Editing a helical minibinder against response regulator aspartate phosphatase H

Target, Bacillus response regulator aspartate phosphatase H (possibly just one domain): MEKVLSSHVGLKINEWYYHIQRFNVPDAEAYKEEIKSMLDHMEENQDLLLYFSLMEFRHKLMLDYLNPLENGKERANFKELAMKIKRDQEKLTGLLVLLQFFLRHV

Starting minibinder, 68 residues: SLAERYFRRVVEEARRRYPDEGLSDREKAYIIKDEIFATALEMAREGRASAEDIAEFLSMALDEGEER

Modelled complex:
């Protein structure tokens, strides 16, 4: 097991996803901010940062659906996500291990 | 390809979630985008998909889900 660091943060990201799926915007926003704070107060972890970035994309997808008239906001774009994954290819291997580990609790 | 197989699954699952005339076009678009993201996470979790496979899948999904 290469990176089982900060399992608490990974579980919090899973809880963030749970609230996103239910359109619970207040709790999703609160989890997002809490997780950002946790990441700021810990040693840098590239796998967790990548997982956080993916969930930020998913959060934007929720907001795009709820606020279709908001023209000034950056919209969720799967092409940009695909390009990010390609750029971070070797770190994605670590992400796969991390996701497999944490998704078992969801 | 593996990406094509997962994409076919997204299309089938999205169609099963579309009731008859009960959903707007915007709701239908959200359902397929939701399935696309969930499938990408599943590909990552299974450990058999490479980063390139996942990126290819997401690129294909763009052609079907986002522009329609």
């Amino acid at each position: 097991m290469e990176k089982v660091l900060s399992s608490h943060v990974g579980l919090k990201i899973n809880e963030w996803y749970y609230h996103i799926q239910r359109f619970n915007v207040p709790d999703a926003e609160a989890y997002k901010e809490e997780i950002k704070s946790m990441l700021d107060h810990m040693e840098e972890n590239q796998d967790l940062l990548l997982y956080f970035s993916l969930m930020e994309f998913r959060h934007k997808l929720m907001l795009d659906y709820l606020n279709p008239l908001e023209n000034g906001k950056e919209r969720a774009n799967f092409k940009e996500l695909a390009m990010k994954i390609k750029r971070d290819q070797e770190k994605l291997t670590g992400l796969l291990v991390l996701l497999q580990f944490f998704l078992r609790h969801v | 390809s593996l990406a094509e197989r997962y994409f076919r699954r997204v299309v089938e699952e999205a169609r099963r979630r579309y009731p008859d005339e009960g959903l707007s076009d915007r709701e239908k678009a959200y359902i397929i985008k939701d399935e696309i993201f969930a499938t990408a996470l599943e590909m990552a979790r299974e450990g058999r998909a490479s980063a390139e496979d996942i990126a290819e899948f997401l690129s294909m999904a763009l052609d079907e889900g986002e522009e329609r």

The site was a largely helical face of the target, where hydrophobic residues such as Leu54, Phe57, Phe78 and Leu92 lay among charged ones such as Arg58 and Lys79. The binder met it with its second and third helices. Every structure and binding outcome here was computed, and none was measured. Each trial edited the best design so far, initially the starting binder, and was compared with it.

Trial 1. We began with p.Phe37Arg, p.Ala38Arg and p.Ala51Ile, which scored far below the start. No reliable complex emerged. Binder Phe37 had nestled against target Tyr17, Leu54, Phe57 and Arg58, so putting a positive charge there was a plausible cause, though the other edits may have contributed.

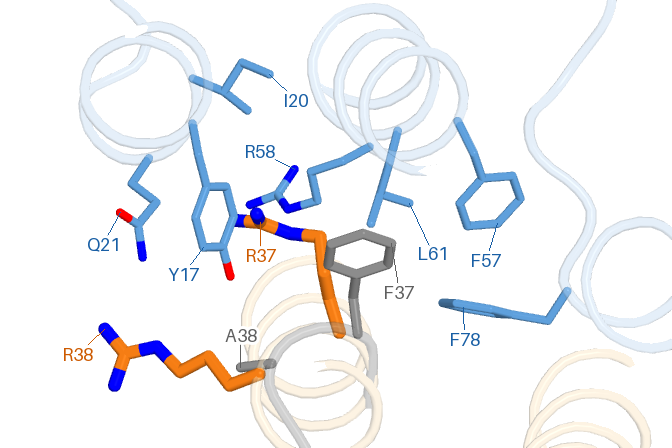
p.Phe37Arg and p.Ala38Arg overlaid on the earlier pose near target Tyr17, Phe57 and Arg58, with old side chains gray, new ones orange and target residues blue. These views use one predicted model apiece and draw its polar contacts as dashes; the description keeps to bonds found in a majority of the models.

Trial 2. With p.Ala38Ser, p.Arg48Met and p.Leu62Gln, the design was predicted to bind far better, and all three were kept. In the third helix, Gln62 retained leucine's packing against target Phe78 and Lys79, reached Asn77, and hydrogen-bonded to the Phe78 backbone. Binder Asp63 also gained a salt bridge to target Lys79. Binder Ser38 and Met48 made little or no contact, so the glutamine's amide was the likeliest contributor.

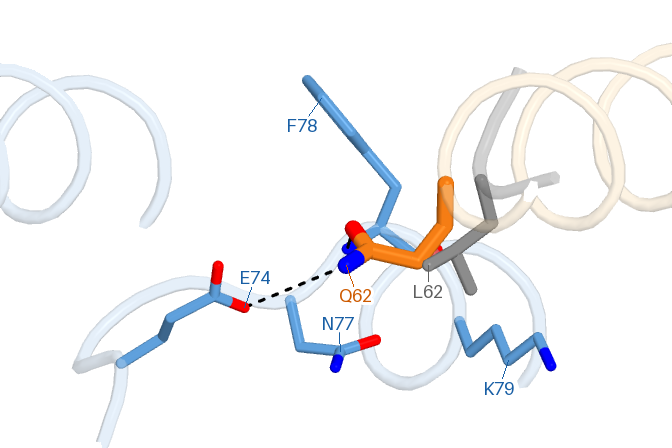
p.Leu62Gln beside target Asn77, Phe78 and Lys79.

Trial 3. Next, p.Glu46Val, p.Ile54Met, p.Leu58Val and p.Glu66Asn gave a predicted loss. Only position 58 was closely engaged: valine kept leucine's target partners, Phe78, Leu81 and Ala82, and added Ile85. Binder Ile36, however, lost target Phe78, while binder Ala61 gained it. These contacts offered no clear explanation.

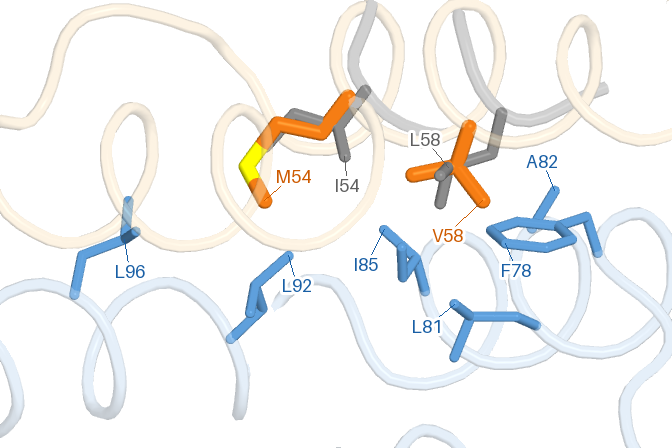
p.Leu58Val and p.Ile54Met near target Phe78, Leu81, Ala82 and Ile85.

Trial 4. The pair p.Glu27Asp and p.Ala40Phe came out behind in the prediction. Both sat in the second helix. The shorter Asp27 traded packing on target Tyr65 for a hydrogen bond, while Phe40 reached target Leu54 and Ile85, where alanine had made no lasting contact. Added hydrophobic contact did not guarantee a gain, and the two effects could not be separated.

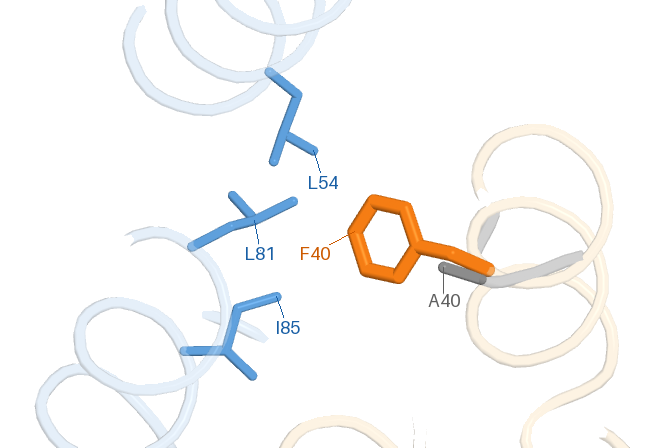
p.Ala40Phe with target Leu54, Leu81 and Ile85.

Trial 5. Combining p.Phe7Ile, p.Glu12Arg, p.Ala44Leu and p.Ala49Pro produced a predicted gain, and all four were carried forward. Alanine 44, in the second helix, had only grazed the target; leucine settled against target Leu92 and Leu99. Filling that hydrophobic space probably helped, even though the binder's Asp63 salt bridge and Arg45 backbone hydrogen bond disappeared. The other edits lay off the interface and might have acted through the fold.

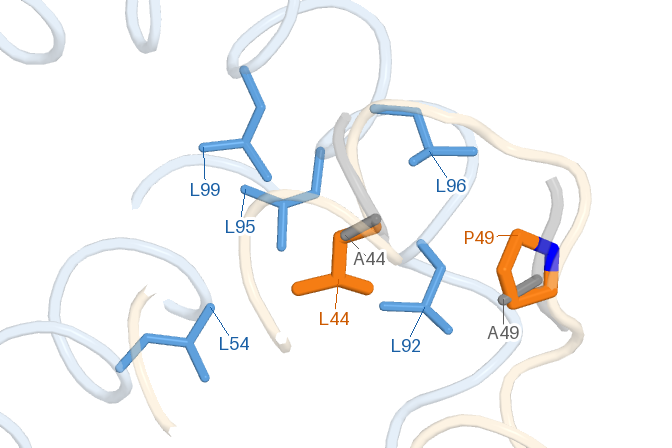
p.Ala44Leu and p.Ala49Pro near target Leu92, Leu96 and Leu99.

Trial 6. A variant carrying p.Arg26Lys and p.Leu58Tyr scored far below the best design so far. The binder adopted another pose. Its Lys26 kept the hydrogen bond to the target's Tyr65 backbone but lost Pro68. Binder Tyr58 left the leucine's seat on target Phe78, Leu81 and Ala82 and merely brushed Val97, suggesting that the ring was too bulky for that space.

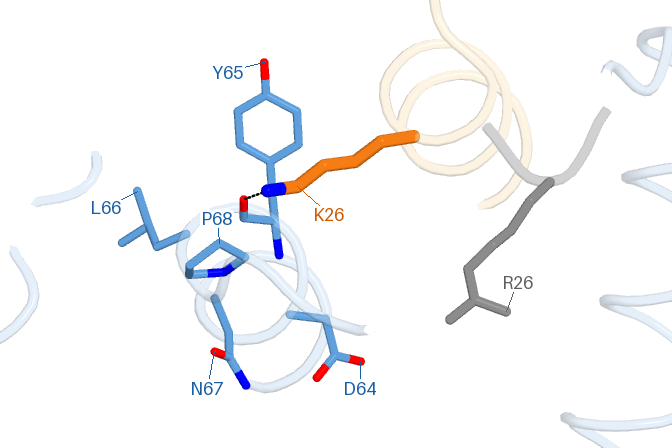
p.Arg26Lys near target Tyr65 and Pro68, with the old binder superimposed on the new pose.

Trial 7. Here p.Ala40Phe returned with p.Ser59Glu, and the design came out ahead in the prediction, so both stayed. Binder Phe40 filled the space by target Leu54, Leu81 and Ile85. In the third helix, Glu59 replaced a scarcely engaged serine, resting on target Ala82 and forming a salt bridge with Lys86. The contrast with trial 4 suggested that the phenylalanine's value depended on the accompanying edits.

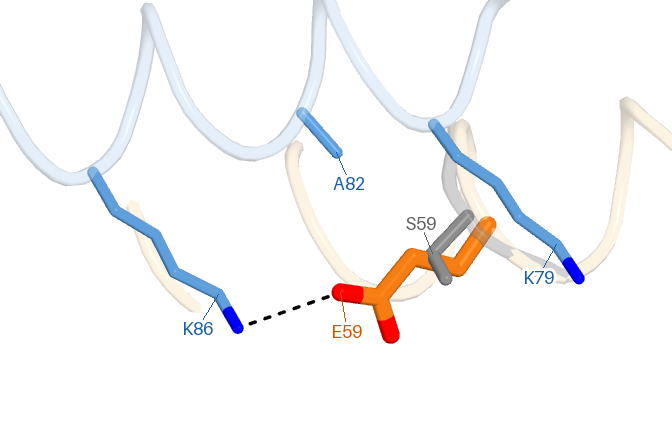
p.Ser59Glu beside target Lys79, Ala82 and Lys86.

Trial 8. The edits p.Glu27Asp, p.Lys33Gln and p.Ala51Val were predicted to weaken binding. Binder Lys33 had formed a salt bridge with target Glu74; neutral glutamine gave this up while packing on target Leu61 and Phe78. Binder Val51 extended alanine's contact with target Gln89 to Ile85 and Lys86, and binder Asp27 again hydrogen-bonded to target Tyr65. The missing charge pair may have mattered, as may the aspartate, shared with trial 4.

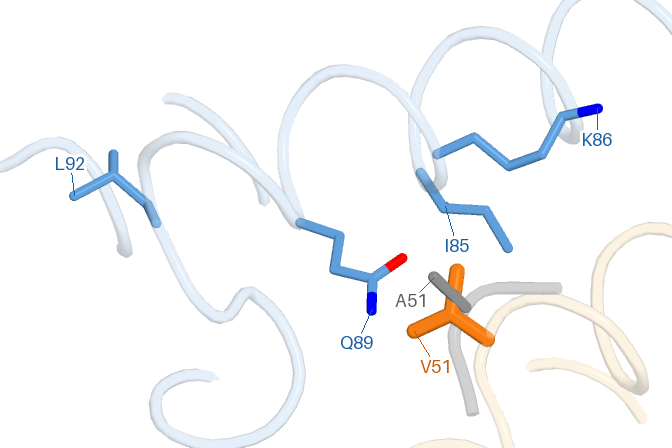
p.Ala51Val among target Ile85, Lys86 and Gln89.

Trial 9. A large predicted loss followed p.Lys33Tyr and p.Arg45Pro. The binder could not be placed with confidence. Tyrosine removed the charge facing target Glu74. Proline replaced an arginine lying along target Leu99, Gln100 and Leu103 and, lacking a backbone NH, may have distorted the second helix.

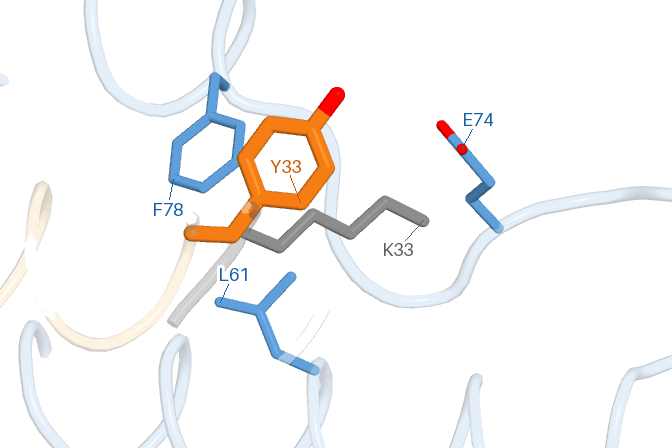
p.Lys33Tyr overlaid on the earlier pose, near target Leu61, Glu74 and Phe78.

Trial 10. With p.Phe40Val and p.Arg45Trp, the design scored below the best design so far. Binder Trp45 preserved arginine's contacts and added target Arg104. Binder Val40, however, let go of target Leu54 and Leu81 and hardly reached Ile85, and the binder's Glu59 salt bridge vanished. Valine was probably too small to replace the ring.

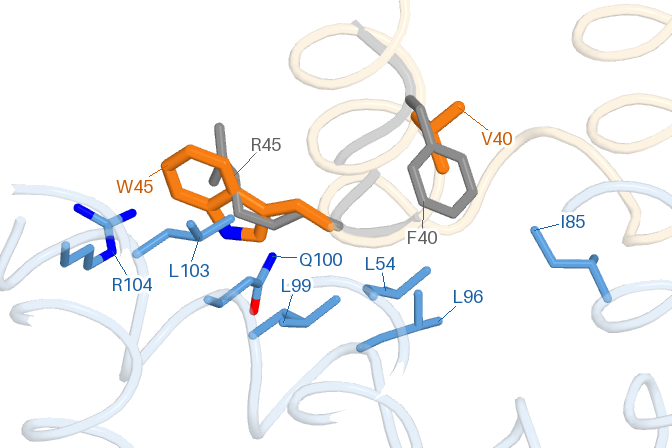
p.Arg45Trp and p.Phe40Val with target Leu54, Ile85, Leu103 and Arg104.

Trial 11. Together, p.Glu27Lys, p.Lys33Leu, p.Phe40Tyr and p.Leu41Phe came out far behind in the prediction. With no dependable pose, I can only infer causes. The edits removed the charge partner of target Glu74, added a hydroxyl at the hydrophobic patch around target Leu54 and Leu81, and enlarged the side chain facing target Tyr17.

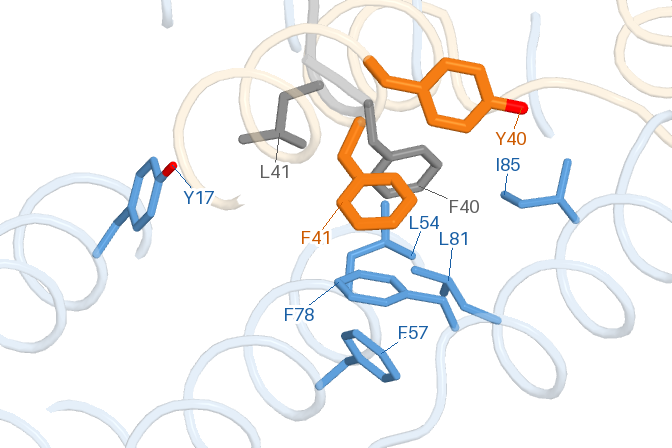
p.Leu41Phe and p.Phe40Tyr overlaid on the earlier pose, near target Tyr17, Leu54 and Leu81.

Trial 12. The design with p.Arg26Ala and p.Leu58Ile was predicted to bind far worse. Binder Ala26 lost arginine's hydrogen bond to the target's Tyr65 backbone and its packing on Pro68. Binder Ile58 kept target Ala82 and gained Ile85 but left Phe78 and Leu81. Leucine's shape, beyond its hydrophobicity, seemed to suit this spot, although either edit could have driven the loss.

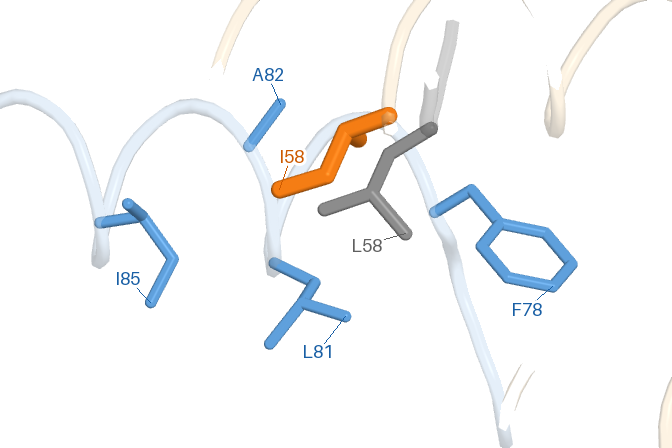
p.Leu58Ile among target Phe78, Leu81, Ala82 and Ile85.

Trial 13. Making p.Ile36Thr and p.Glu59Lys left the prediction about level, and neither was kept. Binder Thr36 still leaned on target Phe78, as isoleucine had. Reversing the charge at 59 removed the salt bridge to target Lys86 and the packing on Ala82. That bridge therefore looked dispensable, which pointed toward binder Phe40 as the stronger contributor in trial 7.

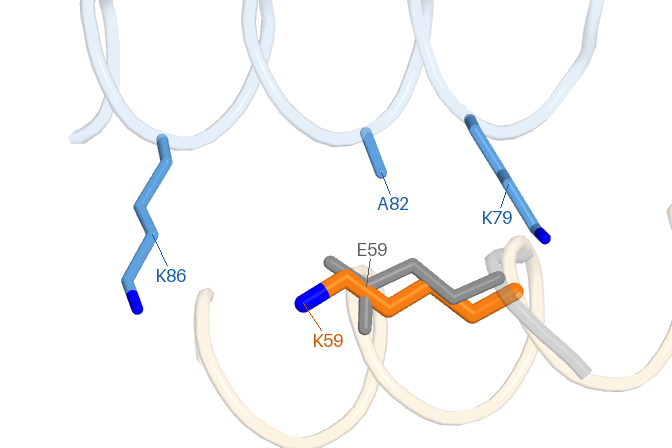
p.Glu59Lys near target Lys79, Ala82 and Lys86.

Trial 14. For p.Arg26Met and p.Phe37Tyr, the result was a predicted loss. Binder Tyr37 kept phenylalanine's partners and added a hydrogen bond to the target's Leu54 backbone, though binder Phe40 lost target Ile85. Binder Met26 still touched target Pro68 but no longer packed on or bonded to Tyr65. Either the lost arginine or the cost of burying a hydroxyl could have been responsible.

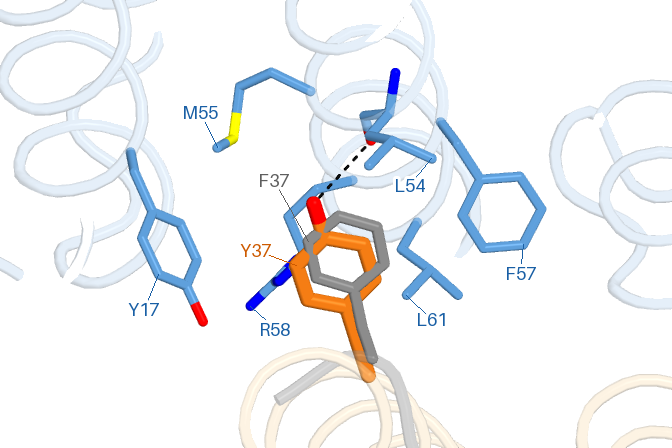
p.Phe37Tyr among target Tyr17, Leu54, Phe57 and Arg58.

Trial 15. The set p.Tyr30Phe, p.Leu44Ala, p.Arg45Gln and p.Glu59Ser scored far below the best design so far. Without its hydroxyl, binder Phe30 lost the hydrogen bond to target Arg58, and it also left Met62. Binder Ala44 gave up close packing on target Leu92 and Leu99. Binder Gln45 retained arginine's contacts, and Ser59 dropped the seemingly dispensable salt bridge, so positions 30 and 44 were the stronger suspects.

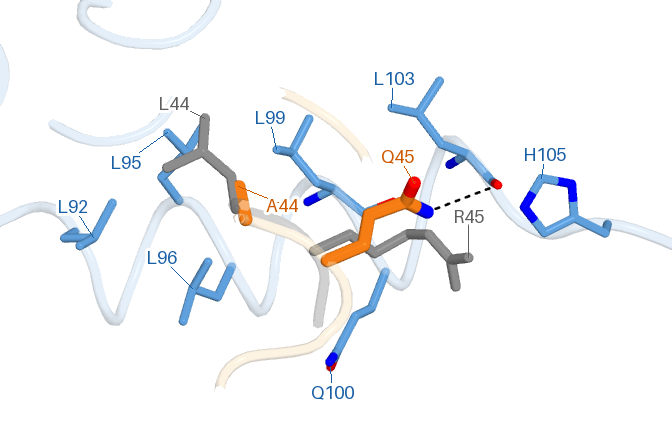
p.Arg45Gln and p.Leu44Ala near target Leu92, Leu99, Gln100 and Leu103.

Trial 16. With p.Glu27Lys and p.Leu44Val, predicted binding was essentially unchanged, and neither was adopted. Binder Lys27 lay against target Tyr65, which glutamate had only skimmed. Binder Val44 kept target Leu99 and exchanged Leu92 for Leu95, suggesting that this leucine-rich patch accepted more than one branched side chain.

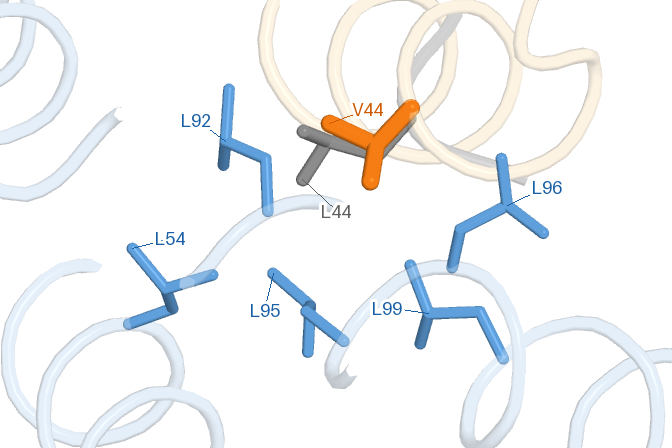
p.Leu44Val beside target Leu92, Leu95 and Leu99.

The best design overall came from trial 7 and included the edits of trials 2 and 5. It was predicted to bind far better than the start, with a confidently modelled interface.

Final sequence: SLAERYIRRVVREARRRYPDEGLSDREKAYIIKDEIFSTFLEMLREGMPSAEDIAEFLEMAQDEGEER

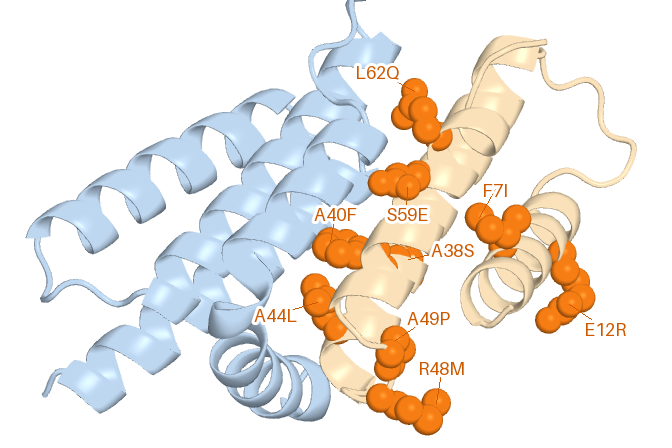
The whole final complex, with the target pale blue, the binder pale orange and side chains that differ from the start as orange spheres.

So what did this target want? Because edits always came in groups, each preference is an inference. The predictions favored a hydrophobic center: binder Phe37 against target Tyr17, Leu54 and Phe57; binder Phe40 against target Leu54, Leu81 and Ile85; binder Leu58 against target Phe78, Leu81 and Ala82; and leucine or valine at 44, facing target Leu99.

Around that center, they favored side chains that both packed and made polar bonds: binder Arg26 to the target's Tyr65 backbone, binder Tyr30 to target Arg58, binder Lys33 to target Glu74, and binder Gln62 to target Glu74 and the Phe78 backbone. Binder Asp34 also paired with target Arg58 but was never varied. Positions 36 and 59 appeared more forgiving.

The predictions disfavored designs with charge or a hydroxyl at 37, valine or tyrosine at 40, a return to alanine at 44, proline at 45, aspartate at 27, or any of the replacements tried for binder Arg26, Tyr30, Lys33 and Leu58.